# Substitutions in a minibinder against ribosomal RNA large subunit methyltransferase E

The target was ribosomal RNA large subunit methyltransferase E, an enzyme that methylates 23S rRNA. The site combined a helix bearing exposed hydrophobic side chains, a cluster of basic residues and several adjoining loops.

Target sequence, which may represent a single domain: MTTPPRGPDGRPLKVRVKKSRGRTTSSQKWLQRQLNDPYVARAKREGWRSRAAFKLIEMDEKARLLKRGMRIVDLGAAPGGWSQVAAKKIGLEEGLGKIVAIDLLEIEPIPGVAFAQMDFLAPDAPERLIAMLGGQADLVMSDMAANATGHKKTDHLRIVGLVELAVEFARQVLAPGGTFLAKVIQGGMEATLLADLKRDFTQVRHVKPAASRADSAELYVLATGFRGEADRAETDDAGTDGTGTAEAQAPRDQ

Starting 65-residue minibinder: MKIPNQIYFLLDKDEINELFEIFLKEDKSILVKNMIDSGFFTLDQIEFLMELFFEKEKKLKEENQ

Backbone model:
């Protein structure tokens, strides 16, 4: 009956023929998903820089992550949605708290947020971040994602490496009682990461906010109650004559 | 400055990475045509994303040496 349009050489027009035969490309499927995404529309309407803002908003609503006056590090901050949410909740424009943010990508400035365009994987990145922060953090949050390579095994390893480096940084800067929040990928490495985090934090759990797409392997780890060095020292004292004797007080029957 | 801000309300990092994965595997002219036909992006946004993706691809090839 009807035939598809053809070019001068008799072949179907390369783009439209593939589309018109009922096959959809990966980009067509991806674009359709974006066109139907209510979080994108909400972000535009409410002035958030990205739909990712709602991931943090939802996690904060449930876990009360953000409090006035907090000192926060935002790893992988571009385009700035998480920093926007945090700035509003901690009272940054009122002069409360502090936000230090980094990304490989430049962002439009957010009032009061200390941003540096920086590769977190650079060897000097922790030192530079510590200098920008000027003290301990109450929250280290990371929405960093590994750059895709097209090789599934390599991409998985890159994501794991980023999270492990973020955890090591968090150990360096978190105040006792502090929180670590990071994007992870579902898989066996999650169990190892959880075990490592449980040594340093009193509670560790996974969170998947509603703003994360259901078909995504995206998941967040939330580690609260950072133990600090005092907890490790007390554990060591269980096996040795500890701090009470170190006070050089006279031994007593008491 | 050419800034990711032009896509602020459209994509998070995961979505940018997903699109980059598509960029790596799909014919680039087909990708650009689909982006235009969808109406989801402006032409300036498409140009920005393609420049970003070519730079990321270049860095990947350098890392794989």
């Amino acid at each position: 009956m009807t035939t598809p349009p053809r070019g001068p050489d008799g072949r179907p027009l390369k783009v439209r023929v593939k589309k018109s035969r009922g096959r959809t490309t990966s980009s067509q499927k991806w674009l359709q998903r974006q066109l139907n995404d209510p979080y994108v529309a909400r972000a535009k309407r409410e002035g958030w820089r990205s739909r990712a803002a709602f991931k943090l908003i939802e996690m904060d609503e449930k876990a009360r992550l953000l409090k006035r006056g907090m000192r926060i590090v935002d790893l992988g901050a571009a385009p700035g949605g998480w920093s926007q949410v945090a700035a509003k909740k901690i009272g940054l424009e009122e002069g409360l708290g502090k936000i230090v943010a980094i990304d490989l990508l430049e962002i439009e400035p957010i009032p009061g947020v200390a941003f540096a365009q920086m590769d977190f994987l650079a060897p000097d990145a922790p030192e530079r971040l510590i200098a920008m922060l000027g003290g301990q953090a109450d929250l280290v949050m990371s929405d960093m994602a590994a750059n895709a390579t097209g090789h599934k095994k390599t991409d998985h390893l890159r994501i794991v490496g980023l999270v492990e480096l973020a955890v090591e940084f968090a150990r360096q800067v978190l105040a006792p009682g502090g929180t670590f929040l990071a994007k992870v990928i579902q898989g066996g490495m999650e169990a190892t990461l959880l075990a490592d985090l449980k040594r340093d934090f009193t509670q560790v759990r996974h969170v998947k906010p509603a703003a994360s797409r259901a078909d995504s392997a995206e998941l967040y780890v939330l580690a609260t109650g950072f133990r600090g060095e005092a907890d490790r020292a007390e554990t060591d004292d269980a096996g040795t004559d500890g701090t009470g004797t170190a006070e050089a007080q006279a031994p007593r029957d008491q | 400055m050419k800034i990711p801000n032009q896509i602020y309300f459209l994509l998070d990092k995961d979505e940018i990475n997903e699109l980059f994965e598509i960029f790596l595997k799909e014919d680039k002219s087909i990708l650009v045509k689909n982006m235009i036909d969808s109406g989801f992006f402006t032409l300036d946004q498409i140009e920005f994303l393609m420049e970003l993706f070519f730079e990321k691809e270049k860095k990947l090839k350098e890392e794989n040496q």

All effects on binding described here, like the structures themselves, came from computation and were not measured. Each variant carried one substitution in the best design up to that point, termed the parent, and was compared with it. Residues belong to the binder unless identified as the target's.

## The basic cluster and the hydrophobic helix

D12E, in the loop between helices 1 and 2, left predicted affinity about the same and was not retained. D12 formed salt bridges with target R51 and K55, and glutamate preserved them, although it approached the like charge of target E218 and D14 lost its bridge to target K55. The basic cluster appeared to accept an acidic side chain of either length.

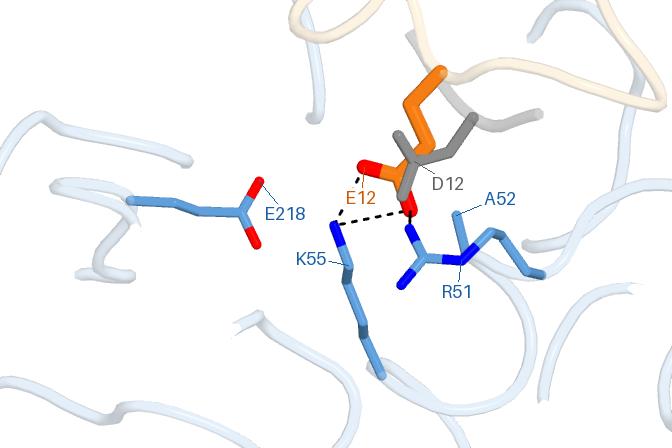
D12E, with the old side chain in gray, the new one in orange and target R51, A52, K55 and E218 in blue. Here and below, any dashes link polar atoms that lie close in one sampled model; a bond that most other predictions lack is treated as absent in the text.

F41V, in the loop after helix 3, was predicted to stabilize the complex, and this variant became the parent. F41 had rested against target W30 and L31, whereas valine made no persistent target contact. Elsewhere, Y8 gained contact with target L105 and K13 with target A145, while E15 gained a backbone hydrogen bond with target W30 and lost its salt bridge to target R51. Removing the ring may have let the rest of the interface settle more favorably.

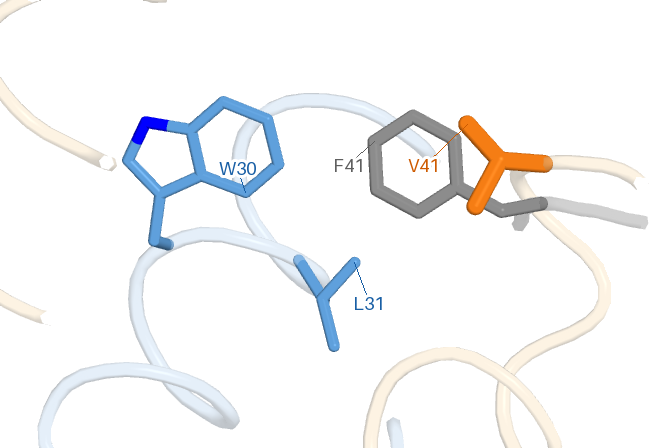
F41V beside target W30 and L31.

L11R, in the loop after helix 1, lowered predicted affinity. Leucine lay against target W30 and Q34 and made a backbone hydrogen bond with target S50. Arginine only grazed that serine, the binder shifted, and K13 lost its hydrogen bond to the backbone of target A78. A long cationic side chain was probably a poor replacement for nonpolar packing so near the basic cluster.

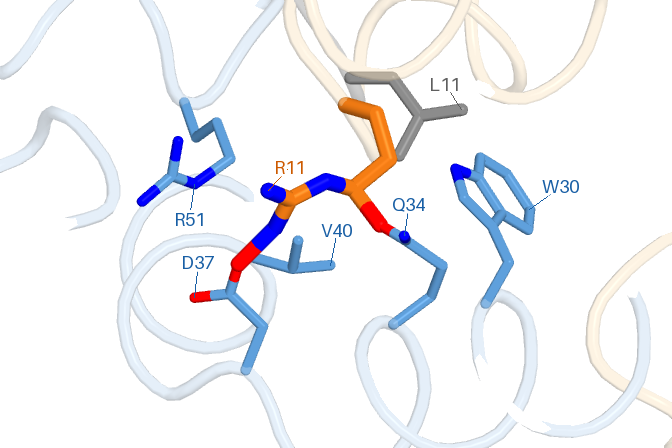
L11R with target W30, Q34, D37, V40 and R51.

F9Q, in helix 1, was predicted to be tolerated, with no clear gain, and the parent was kept. Glutamine maintained contact with target K44 and R49 and reached target A43. Main-chain hydrogen bonds with target R49 and S50 gave way to a bond to the backbone of target W48, and Y8 paired with the backbone of target R51. These exchanges may have roughly cancelled.

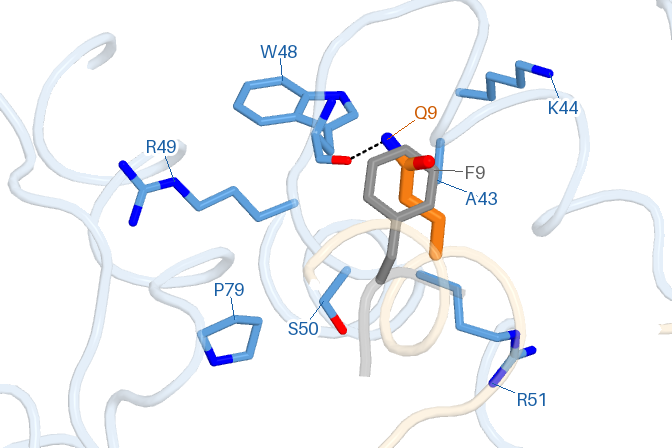
F9Q among target A43, K44, W48, R49, S50 and R51.

S38F, in helix 3, was predicted to be damaging. Serine touched target L31, while phenylalanine spread across target Q28, L31, Q32 and L35. However, L11 lost contact with target Q34, and E15 lost its backbone hydrogen bond with target W30. Added bulk against this helix may have disturbed the seating of neighboring segments.

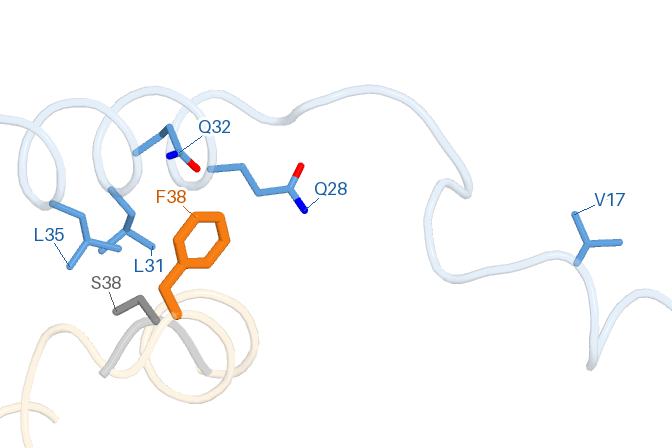
S38F beside target Q28, L31, Q32 and L35.

With N34Y, also in helix 3, predicted affinity was much lower. Asparagine hydrogen-bonded to target T25 and S27 at the start of the hydrophobic helix. Tyrosine leaned against target S27 and Q28 without those bonds, and E26 lost its bond to the backbone of target S27. Aromatic packing apparently could not replace this compact polar network.

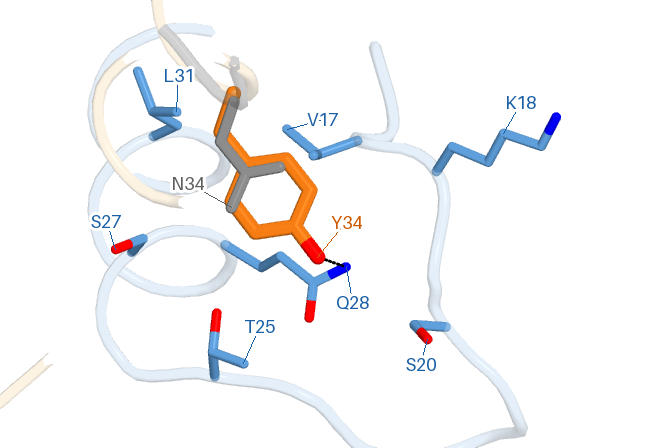
N34Y near target T25, S27, Q28 and L31.

## The alanine-rich loop and the interface margin

K56R, in helix 4, was predicted to be advantageous and was carried forward alongside F41V. Arginine kept the hydrogen bond that lysine had made to target N147 and also packed against that residue, plausibly through its broad, flat guanidinium group. N17 gained a hydrogen bond to the backbone of target A148, and L10 gained contact with target A43 and main-chain pairing with target R51, so the benefit may have been partly indirect.

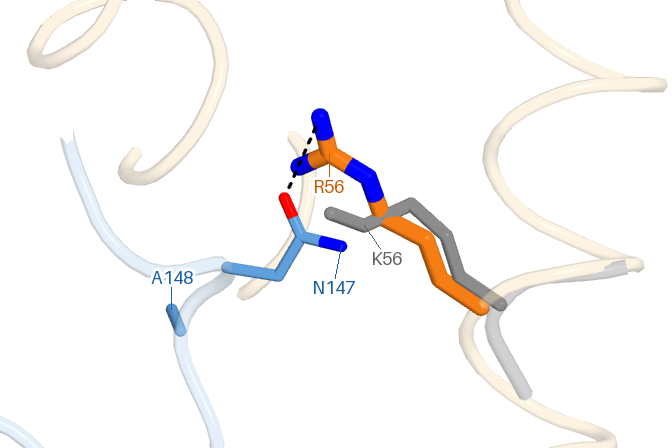
K56R beside target N147 and A148.

I7V, in helix 1, made little difference to predicted affinity and was not adopted. Neither side chain made lasting contact with the target, which probably explained why losing a methyl group mattered so little.

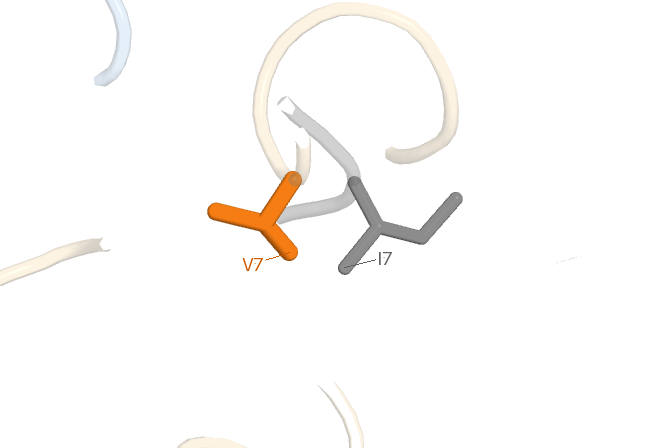
I7V, with no target residue near enough to be shown.

N17D, in helix 2, was predicted to destabilize the complex. Asparagine hydrogen-bonded to the backbone of target A146 and A148, whereas aspartate merely rested against the latter. An amide can donate hydrogen bonds to backbone carbonyls and a carboxylate cannot, a likely reason for the loss despite their similar shapes.

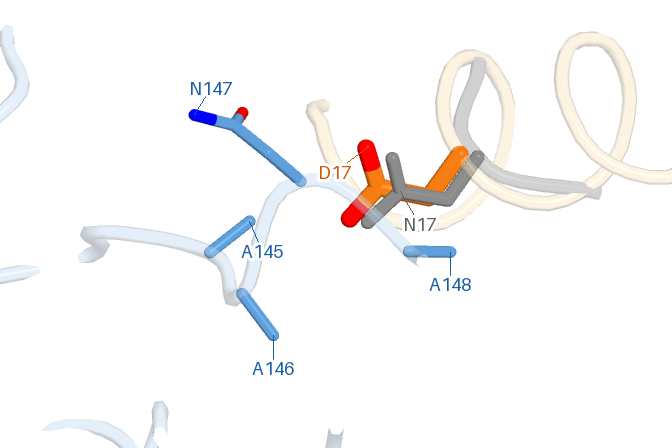
N17D alongside target A145, A146, N147 and A148.

K13L, at the start of helix 2, was predicted to be severely damaging. Lysine extended past target G76 and A145, forming a hydrogen bond to the backbone of target A78 and a salt bridge with target D103. Leucine retained only the contact with target A145, and L10 lost its main-chain pairing with target R49 and R51. This pocket seemed to require both the reach and the charged tip of lysine.

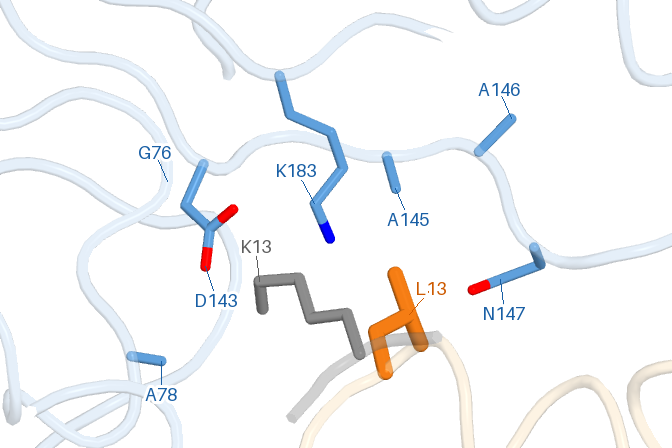
K13L among target G76, A78, D143, A145 and K183.

E21F, further along helix 2, gave a much lower predicted affinity. Glutamate lay against target A148, close to the like charge of target D155. Phenylalanine removed that potential repulsion but met target G150 instead, and the binder moved, with L10 losing its backbone bonds to target R49 and R51. Accommodating the ring may have cost more than neutralizing the charge saved.

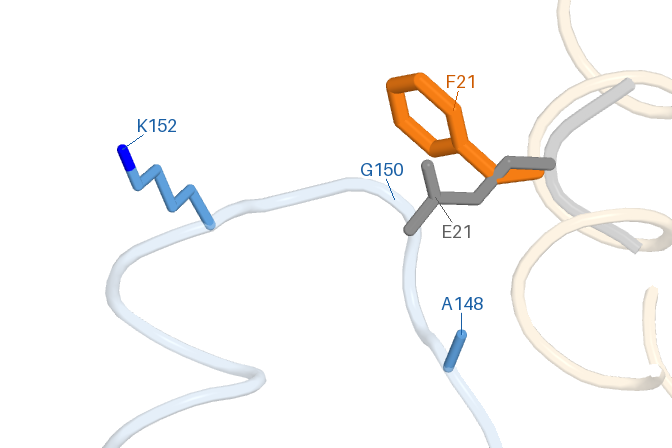
E21F near target A148, G150 and K152.

L60S, in helix 4, reduced predicted affinity. Leucine's packing against target T149 was replaced by a hydrogen bond from serine to that residue's backbone. N64 also gained a bond to target H151, while E21 lost contact with target A148. The new polar bonds, which must compete with water, apparently did not repay the lost packing.

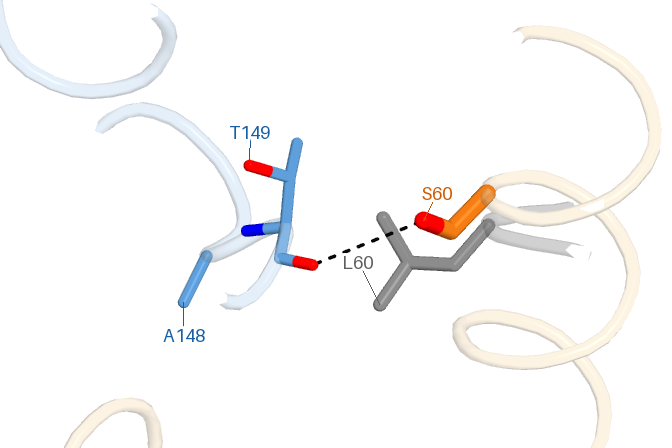
L60S beside target A148 and T149.

L60P, at the same position, was predicted to destabilize the complex. Proline lost the contact with target T149 and only brushed target R158; the binder was displaced, and the salt bridge from E63 to that arginine disappeared. As with serine, lost packing was a likely cause, perhaps joined here by proline's tendency to distort helices.

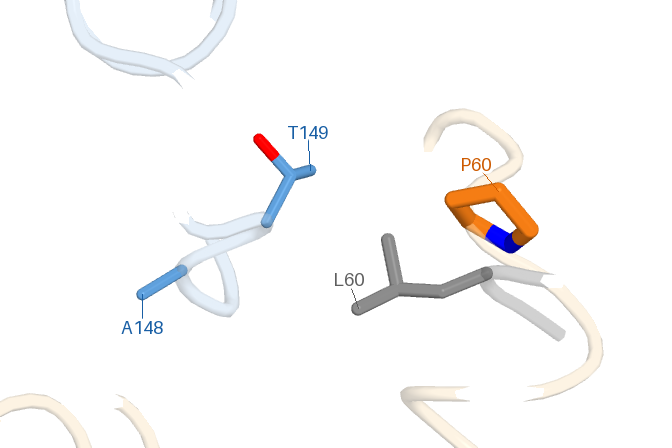
L60P beside target A148 and T149.

## The start of the hydrophobic helix and the basic cluster

E26D, in the loop after helix 2, was predicted to destabilize the complex strongly. Glutamate lay against target S27 and hydrogen-bonded to its side chain and backbone, whereas aspartate bonded to target S26 instead. Further away, L10 and L11 lost backbone bonds with target R51 and S50, respectively. Since the charge was unchanged, side-chain reach was probably decisive.

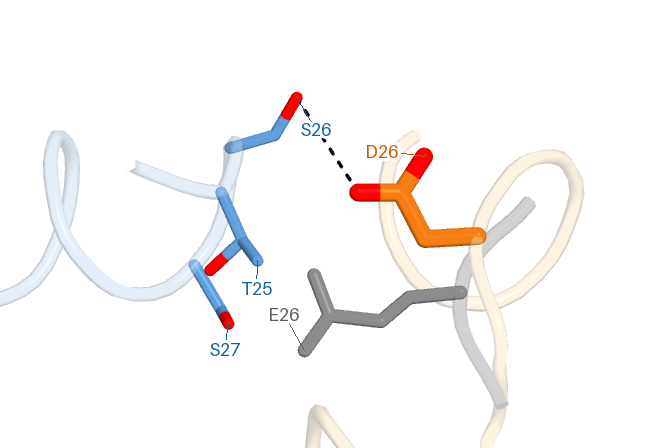
E26D with target T25, S26 and S27.

For D12Y, in the loop before helix 2, predicted affinity was lower. Tyrosine contacted target A52, P79 and D143 and hydrogen-bonded to the last, but gave up the salt bridges with target R51 and K55. L10 also lost contact with target A43 and K44. Together with the tolerated D12E, this suggested that negative charge mattered more here than added contact surface.

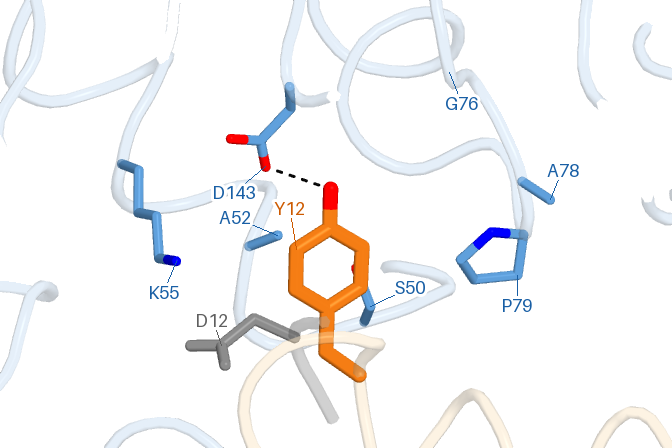
D12Y among target S50, A52, K55, P79 and D143.

## The interface as a whole

The best design carried F41V and K56R. Its predicted affinity was much higher than that of the starting minibinder, and its interface was modelled with confidence.

Final sequence: MKIPNQIYFLLDKDEINELFEIFLKEDKSILVKNMIDSGFVTLDQIEFLMELFFEREKKLKEENQ

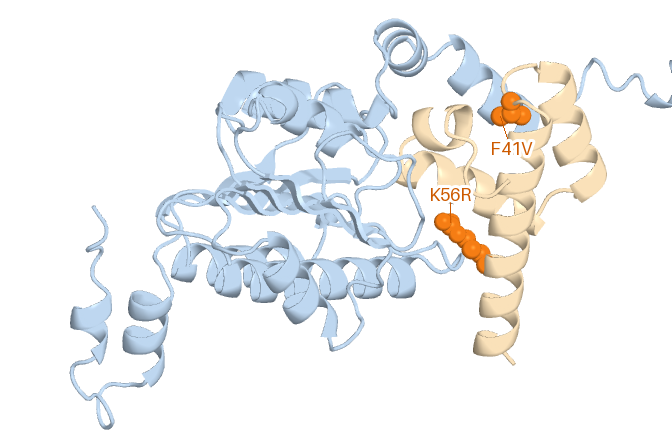
The final complex, with the target in pale blue, the binder in pale orange and the side chains introduced by F41V and K56R as orange spheres.

The predictions favored precisely placed polar side chains, above all K13 reaching target D103 and the backbone of target A78, and E26 and N34 bonding around target S27. They also favored an acidic residue at position 12 facing target R51 and K55, an amide at position 17 for the backbone of the target's alanine-rich loop, and arginine over lysine at position 56 against target N147. Leucine was preferred at position 11 against target W30 and at position 60 against target T149, while positions 7 and 9 accepted the substitutions tried.

Aromatic side chains were disfavored at positions 12, 21, 34, 38 and 41, even where they touched more of the target; glutamate was preferred at 21, serine at 38 and valine at 41. The predictions likewise argued against arginine at 11, leucine at 13, aspartate at 17 or 26, and serine or proline at 60.